The starting design is a 63-residue minibinder modelled against a Tyr recombinase domain-containing protein from Actinomycetes, and it rests on the target mainly through its first and third helices. All structures here are computed rather than measured, as is every verdict on whether an edit strengthens, weakens or maintains binding.

Target: MAARSQARTAKETAQDRYPRPVVSTAEAEWIWRQLSVQAMEDGAKPETVRLAVVVGLARASGARYGGLLRCRLSALDLDSGWVTIEHGKHRVPRRHGLDRGTVLVLRRWLRVRQELCAELEGSVPDALLLTVHHTHDNGVTVVAGLPITRQGLVLSWRRFVHRTNARYAGRRPPLPTRFEQVRRVWDT

Starting design: MGLDLTDEDLEDMSMAHKREYLKERGFNVDKFSDDEIDDILFQYLEGPQTPEAYEAFRRSFEK

Structure prediction before any mutation:
Amino acid sequence: MAARSQARTAKETAQDRYPRPVVSTAEAEWIWRQLSVQAMEDGAKPETVRLAVVVGLARASGARYGGLLRCRLSALDLDSGWVTIEHGKHRVPRRHGLDRGTVLVLRRWLRVRQELCAELEGSVPDALLLTVHHTHDNGVTVVAGLPITRQGLVLSWRRFVHRTNARYAGRRPPLPTRFEQVRRVWDT
Amino acid sequence: MGLDLTDEDLEDMSMAHKREYLKERGFNVDKFSDDEIDDILFQYLEGPQTPEAYEAFRRSFEK
Repeated sequence: MAARSQARTAKETAQDRYPRPVVSTAEAEWIWRQLSVQAMEDGAKPETVRLAVVVGLARASGARYGGLLRCRLSALDLDSGWVTIEHGKHRVPRRHGLDRGTVLVLRRWLRVRQELCAELEGSVPDALLLTVHHTHDNGVTVVAGLPITRQGLVLSWRRFVHRTNARYAGRRPPLPTRFEQVRRVWDT
Repeated sequence: MGLDLTDEDLEDMSMAHKREYLKERGFNVDKFSDDEIDDILFQYLEGPQTPEAYEAFRRSFEK
């Protein structure tokens, strides 16, 4: 039996399926503001802009990584401020409104994305979220601009957590180690 | 291949686990700093989609 007590209510027992607690709305909004500001700075790293898109879309839609990874360029209507996300194992499409901050981050990502794809020799991928690192060595090239993996998104979050915790050490509590703890704030 | 790490695995990996994961996949991990190992693991898991791409990425670090 886990260290967590079985004396808890059925609701508390069901919440043990999410072994880490959901963060407050204020914490989730703080995280969004950190990433959106960083993504809009001059010289923002492509990795940071991409993570801001991930968080911004999750904030707008409650989407899990699977829905975000399936997202295509054609899912965006930035002029009207909409995105379509396929949710859950049944891939139910739902249309979500995007606030101005999220649209700005997405427009910056699309410019980054266009630059990444300018180096490709073939067809441009239509996945929204792409890799941002090139590897050139040993007669074989692994170029940026390929659809990102789930593991890449998980590690991108962990890298953000690590650098943010280092930056704010002693001035605030550590960030949640799993993105799911933040996403659940917006999963309504 | 080495792509069946769970989200919890990725979240909880110590530096020793990261080095062993890469070493098991043919990387010479001893010549890299902790920061370099983090970058290598991120790039390795972020993008390659085929066994050939994984091997090409690995070879880029043999020098």

On binder helix 1, D7 and E11 form salt bridges with target arginines, and L10 lies against the target's Q151, V154 and L155. On helix 3, D39 pairs with the target's R159, while F42, Q43, L45 and E46 cover the surface around target residues H133, T149 and L155. Edits always name binder residues. Each design is compared with the template, the best design so far, which is initially the starting design.

The first design is L45S+K63R. L45, on helix 3, packs against the target's L155 and makes a backbone hydrogen bond to T149, while the C-terminal K63 only grazes the target's N138. The predicted effect is negative, and the model finds no reliable pose. Losing a hydrophobic contact seems a likelier cause than swapping one terminal cation for another, but this design cannot separate them.

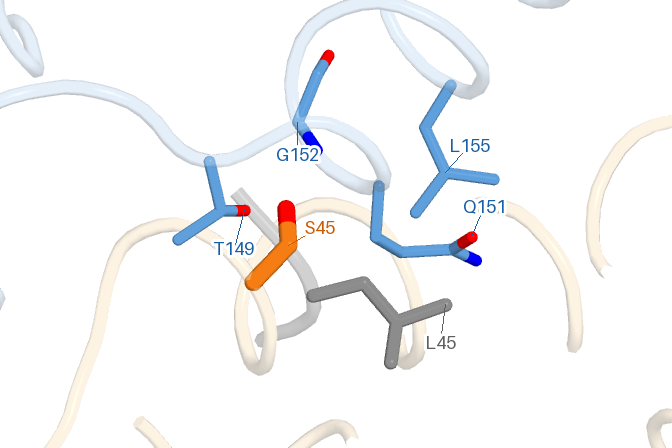
L45S beside target T149, Q151, G152 and L155, with the old side chain gray, the new one orange and target residues blue. The close-ups each come from a single predicted structure, whose polar contacts are dashed; the text follows the consensus of the predictions, so the two can differ.

E46L changes a helix 3 glutamate that forms a salt bridge with the target's R50, lies against T131 and I148, and hydrogen-bonds to the V132 backbone and T149. By the model, this design is less likely to bind, and its placement is uncertain. Leucine offers neither the charge nor the side-chain hydrogen bonds that this polar site appears to need.

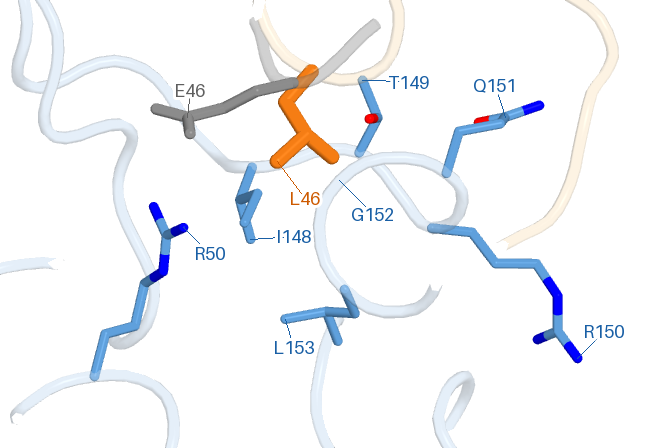
E46L overlaid on the template's pose, near target R50, I148 and T149.

Next, L45S is made alone, at the leucine that touches the target's L155 and T149. Predicted binding falls, with no dependable pose, so the serine is harmful even without K63R. Serine can still make a backbone hydrogen bond, which points to the lost side-chain packing as the cause.

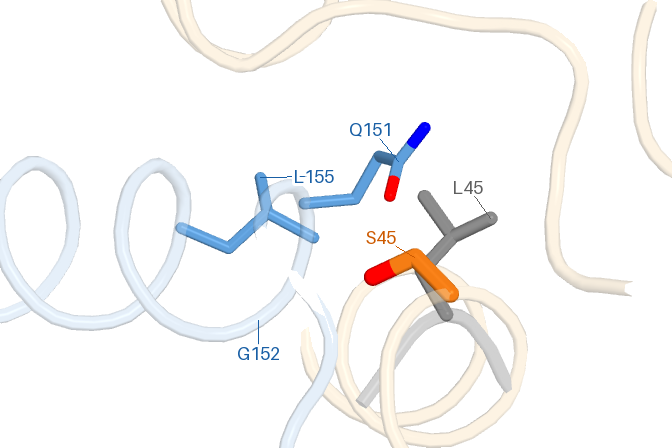
L45S overlaid on the template's pose, near target Q151, G152 and L155.

L45A puts a methyl group in place of the same leucine against the target's L155. The model rates the design less likely to bind and cannot place it with confidence. Alanine is nonpolar and suits a helix, so serine's polarity is probably not the whole problem; the side chain seems to need leucine's reach.

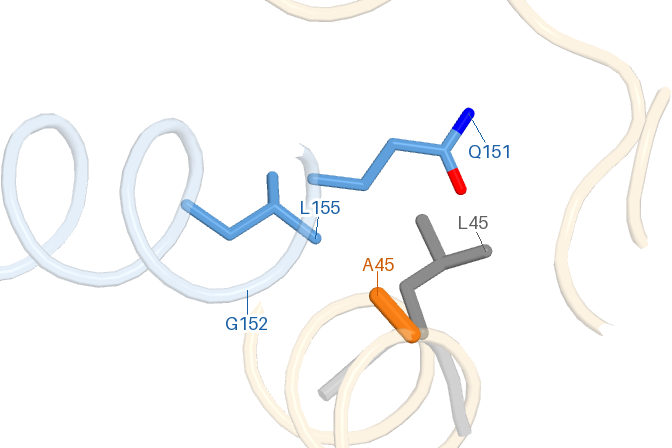
L45A beside target Q151, G152 and L155.

F42Y+R59Q pairs edits on helices 3 and 4. F42 is surrounded by the target's E47, H133, G152, L155, S156 and R159, whereas R59 has no lasting contact. The effect on predicted binding is negative, and no clear pose emerges. An added hydroxyl may fit poorly in the enclosed site, though a contribution from R59Q cannot be excluded.

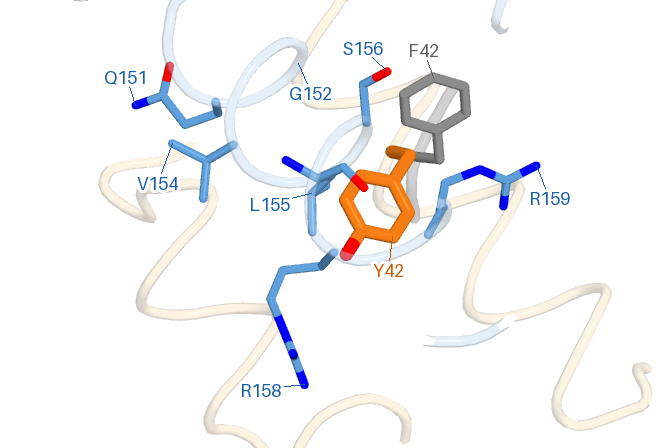
F42Y overlaid on the template's pose, near target G152, L155, S156 and R159.

Q43R lengthens a helix 3 residue that rests on the target's H133 and gives it a positive charge. This design is far more likely to bind, by the model. R43 keeps the H133 contact and gains a hydrogen bond to the target's T135 that involves backbone atoms. The pose shifts: binder E46 now also packs against R50 and bonds to the H133 backbone, and binder P48 meets the target's L146. The longer side chain plausibly helps seat this whole end of the helix. The Q43R design becomes the template.

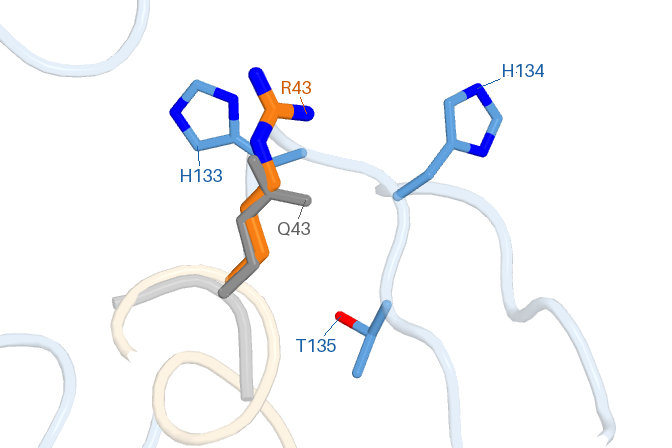
Q43R beside target H133, H134 and T135.

F42A removes the ring that, in the new template, sits among the target's E47, H133, L155, S156 and R159. The predicted effect is strongly negative, leaving no trustworthy pose. Alanine presumably leaves a cavity in the middle of the interface. Taken with the tyrosine design, this suggests a site that wants a large and fully nonpolar side chain.

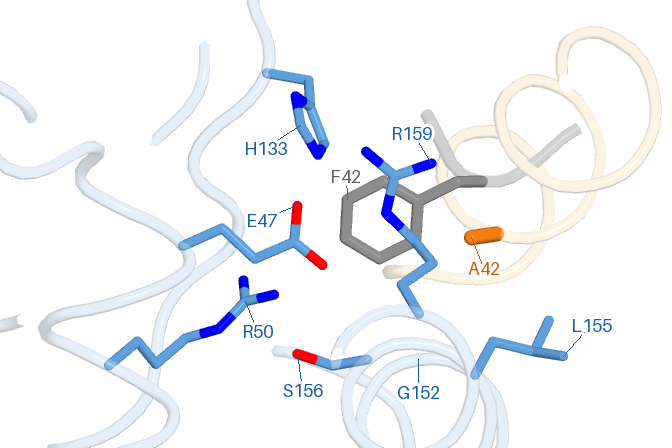
F42A among target E47, R50, H133, G152, L155, S156 and R159.

L45S is now made with R43 present, where L45 still contacts the target's L155 and T149. The design is much less likely to bind in the model, which settles on no pose. The extra contacts near the target's H133 apparently cannot make up for the leucine.

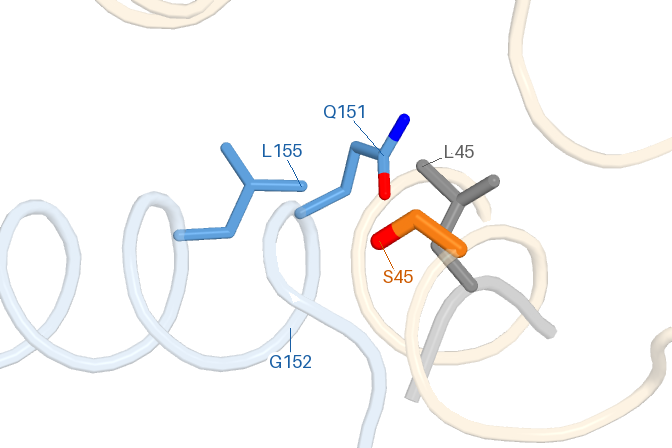
L45S beside target Q151, G152 and L155.

D38L replaces a helix 3 aspartate that has no persistent contact with the target. Predicted binding drops sharply, and the binder's position is unresolved. No lost contact accounts for this. The edit does remove a negative charge near an arginine-rich surface, but that explanation is tentative.

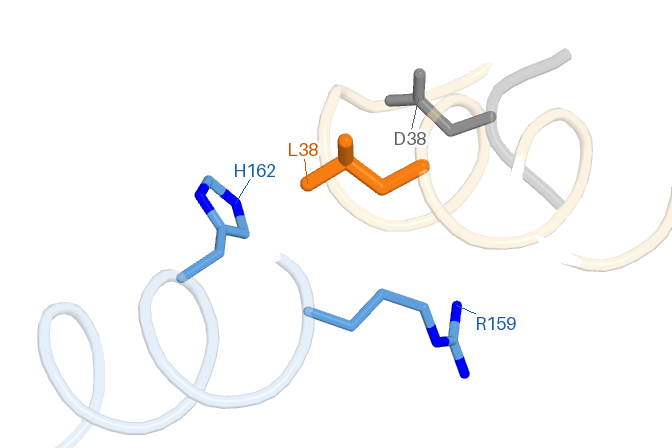
D38L beside target R159 and H162.

In M13W+R43T, the loop methionine has no regular target partner, while R43 touches the target's H133 and bonds to T135. The model gives a large negative effect and no reliable pose. A short, β-branched threonine is unlikely to reproduce arginine's reach, although the bulky tryptophan may also be responsible.

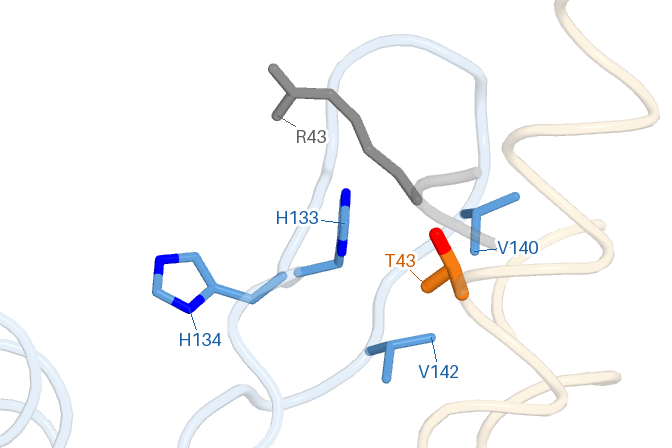
R43T beside target H133, H134, V140 and V142.

G2F+G47E gives side chains to two loop glycines. G2 has no stable contact, and G47, just after helix 3, brushes the target's T131, P147 and T149. Binding becomes far less likely by the model, with no convincing placement. Glutamate could crowd the target or distort the turn beside binder E46, but neither edit is tested separately.

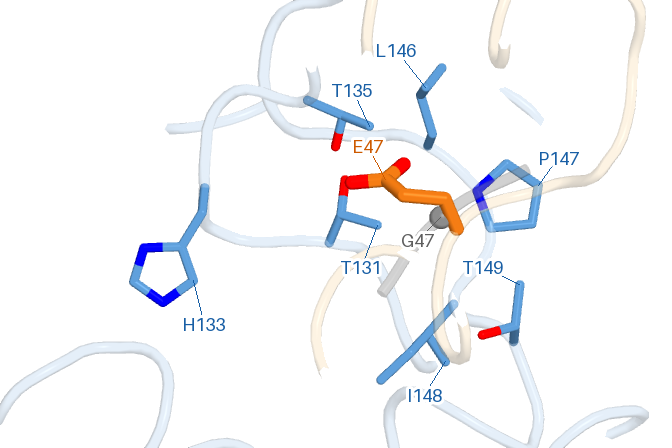
G47E overlaid on the template's pose, near target T131, P147 and T149.

L45H+F61Q alters two hydrophobic contacts: L45 against the target's L155, and F61, on helix 4, against the target's P125 and A127. The predicted effect is large and negative, and the pose is uncertain. Both replacements are more polar than the originals, so either could weaken the packing.

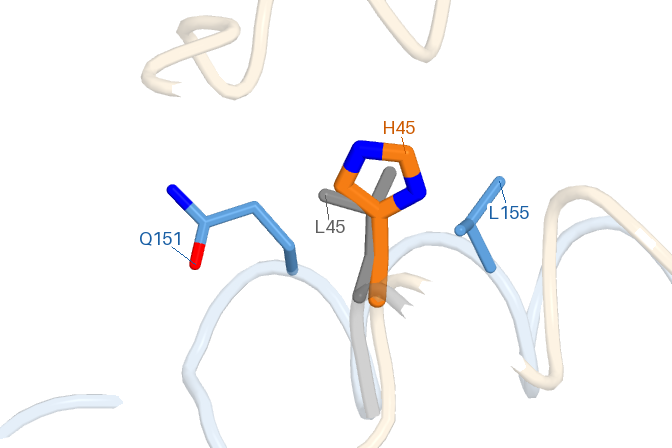
L45H beside target Q151 and L155.

L45I keeps the size and hydrophobicity of the residue facing the target's L155 and T149, but moves its branch closer to the backbone. The model finds this design much less likely to bind and offers no firm pose. Since serine and alanine also fare poorly, the position appears to depend on leucine's particular shape as well as its nonpolar bulk.

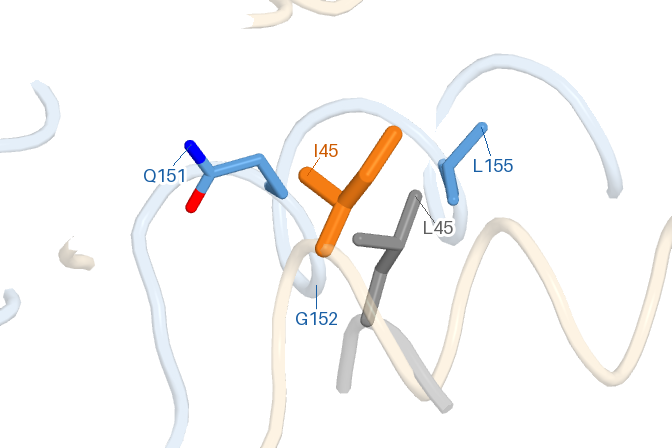
L45I overlaid on the template's pose, near target Q151, G152 and L155.

R43Y+E46A changes both binder residues that engage the target's H133. R43 also bonds to T135, and E46 pairs with R50 and bonds to V132 and T149. The result is a steep fall in predicted binding, without a credible pose. Loss of the carboxylate would fit the E46L result, though the tyrosine's share is unknown.

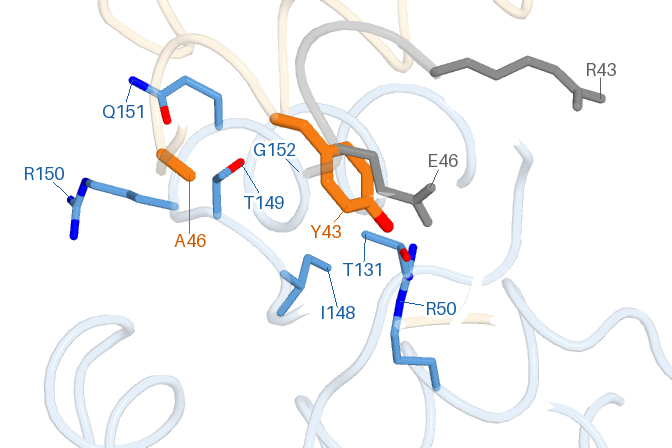
R43Y+E46A overlaid on the template's pose, near target R50, T131, I148 and T149.

M13E places a charge in the loop after helix 1, where methionine makes no consistent target contact. The computed effect is strongly negative, and the binder is not confidently placed. The contacts do not explain it. With M13W also part of a poorly rated design, methionine may support the binder's own structure.

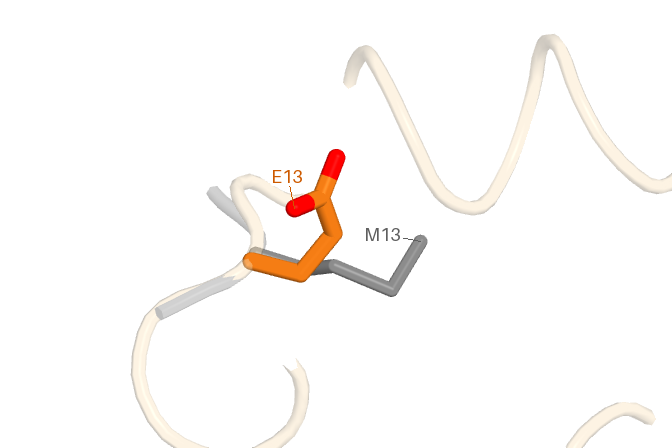
M13E overlaid on the template's pose, with no target residue close enough to be drawn.

L3S makes a residue near the N terminus smaller and polar; the leucine has no sustained contact with the target. The design is about as likely to bind as the template, by the model. S3 lightly touches the target's Q151, and the pose shifts so that binder Y54 and F57 leave the target's L146 and P147. These peripheral contacts seem to matter little on balance, and the edit is not carried forward.

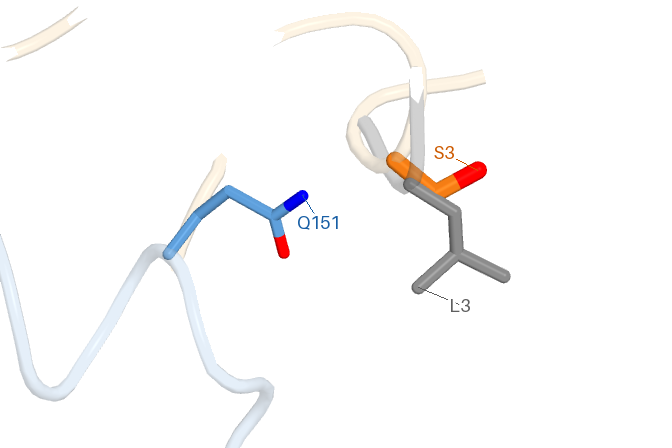
L3S beside target Q151.

H17E+D38L edits helices 2 and 3, at positions where neither original residue holds a steady contact with the target. The predicted effect is strongly positive. L38 packs against the target's R159 and H162, while E17 remains without a target partner. The pose shifts, giving binder L5 a backbone hydrogen bond to the target's Q151 and letting binder D7 pack against R150 and Q151. Binder E8 and E11 lose their salt bridges to the target's R178, and L10 leaves V154.

Because D38L alone is strongly unfavorable in the same template, the leucine's packing cannot be the full explanation. E17 may restore the negative charge lost at position 38, or adjust the fold so that leucine can lie along the nonpolar part of the target's R159. H17E is not tested alone, so the gain belongs to the pair, and both edits are kept.

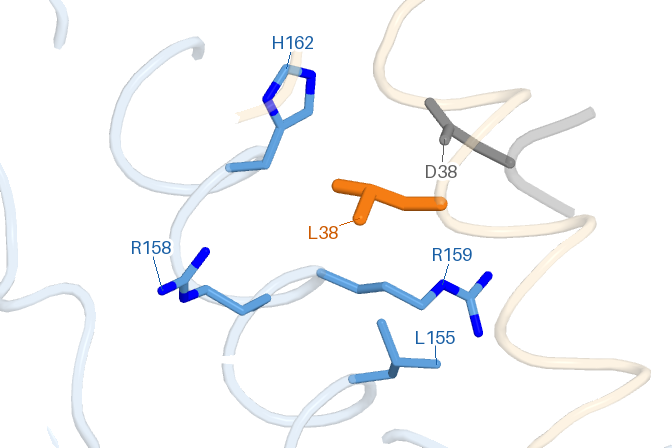
D38L beside target L155, R158, R159 and H162.

The best design overall is H17E+D38L+Q43R. It has a confidently modelled interface and is predicted to be far more likely to bind than the starting design.

Final design: MGLDLTDEDLEDMSMAEKREYLKERGFNVDKFSDDEILDILFRYLEGPQTPEAYEAFRRSFEK

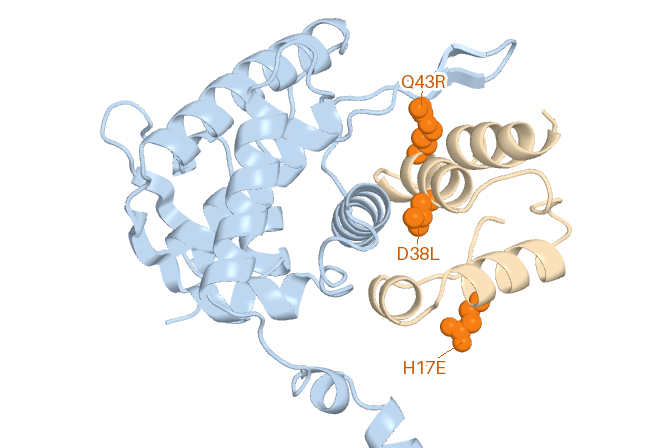
The final complex, with the target pale blue, the binder pale orange and the side chains that differ from the start as orange spheres.

The predictions favor a binder whose third helix presents closely fitted hydrophobic residues flanked by charged ones. Phenylalanine at binder position 42 fills the site around the target's L155, S156 and R159, and leucine at 45 packs against L155. Glutamate at 46 pairs with the target's R50 and bonds to the backbone at V132 and H133, while arginine at 43 engages H133. Leucine at 38 is favored against the target's R159 and H162, but only in combination with glutamate at 17.

Around this core, the final model places binder D12, D35 and D39 against the target's R178, R163 and R159, respectively, and binder L10 against Q151 and L155, although no edit tests these contacts. The predictions argue against shrinking F42, replacing L45 even with isoleucine, or removing the carboxylate of E46. They also favor keeping M13 and, less certainly, G47, since a residue with little target contact is not necessarily free to change.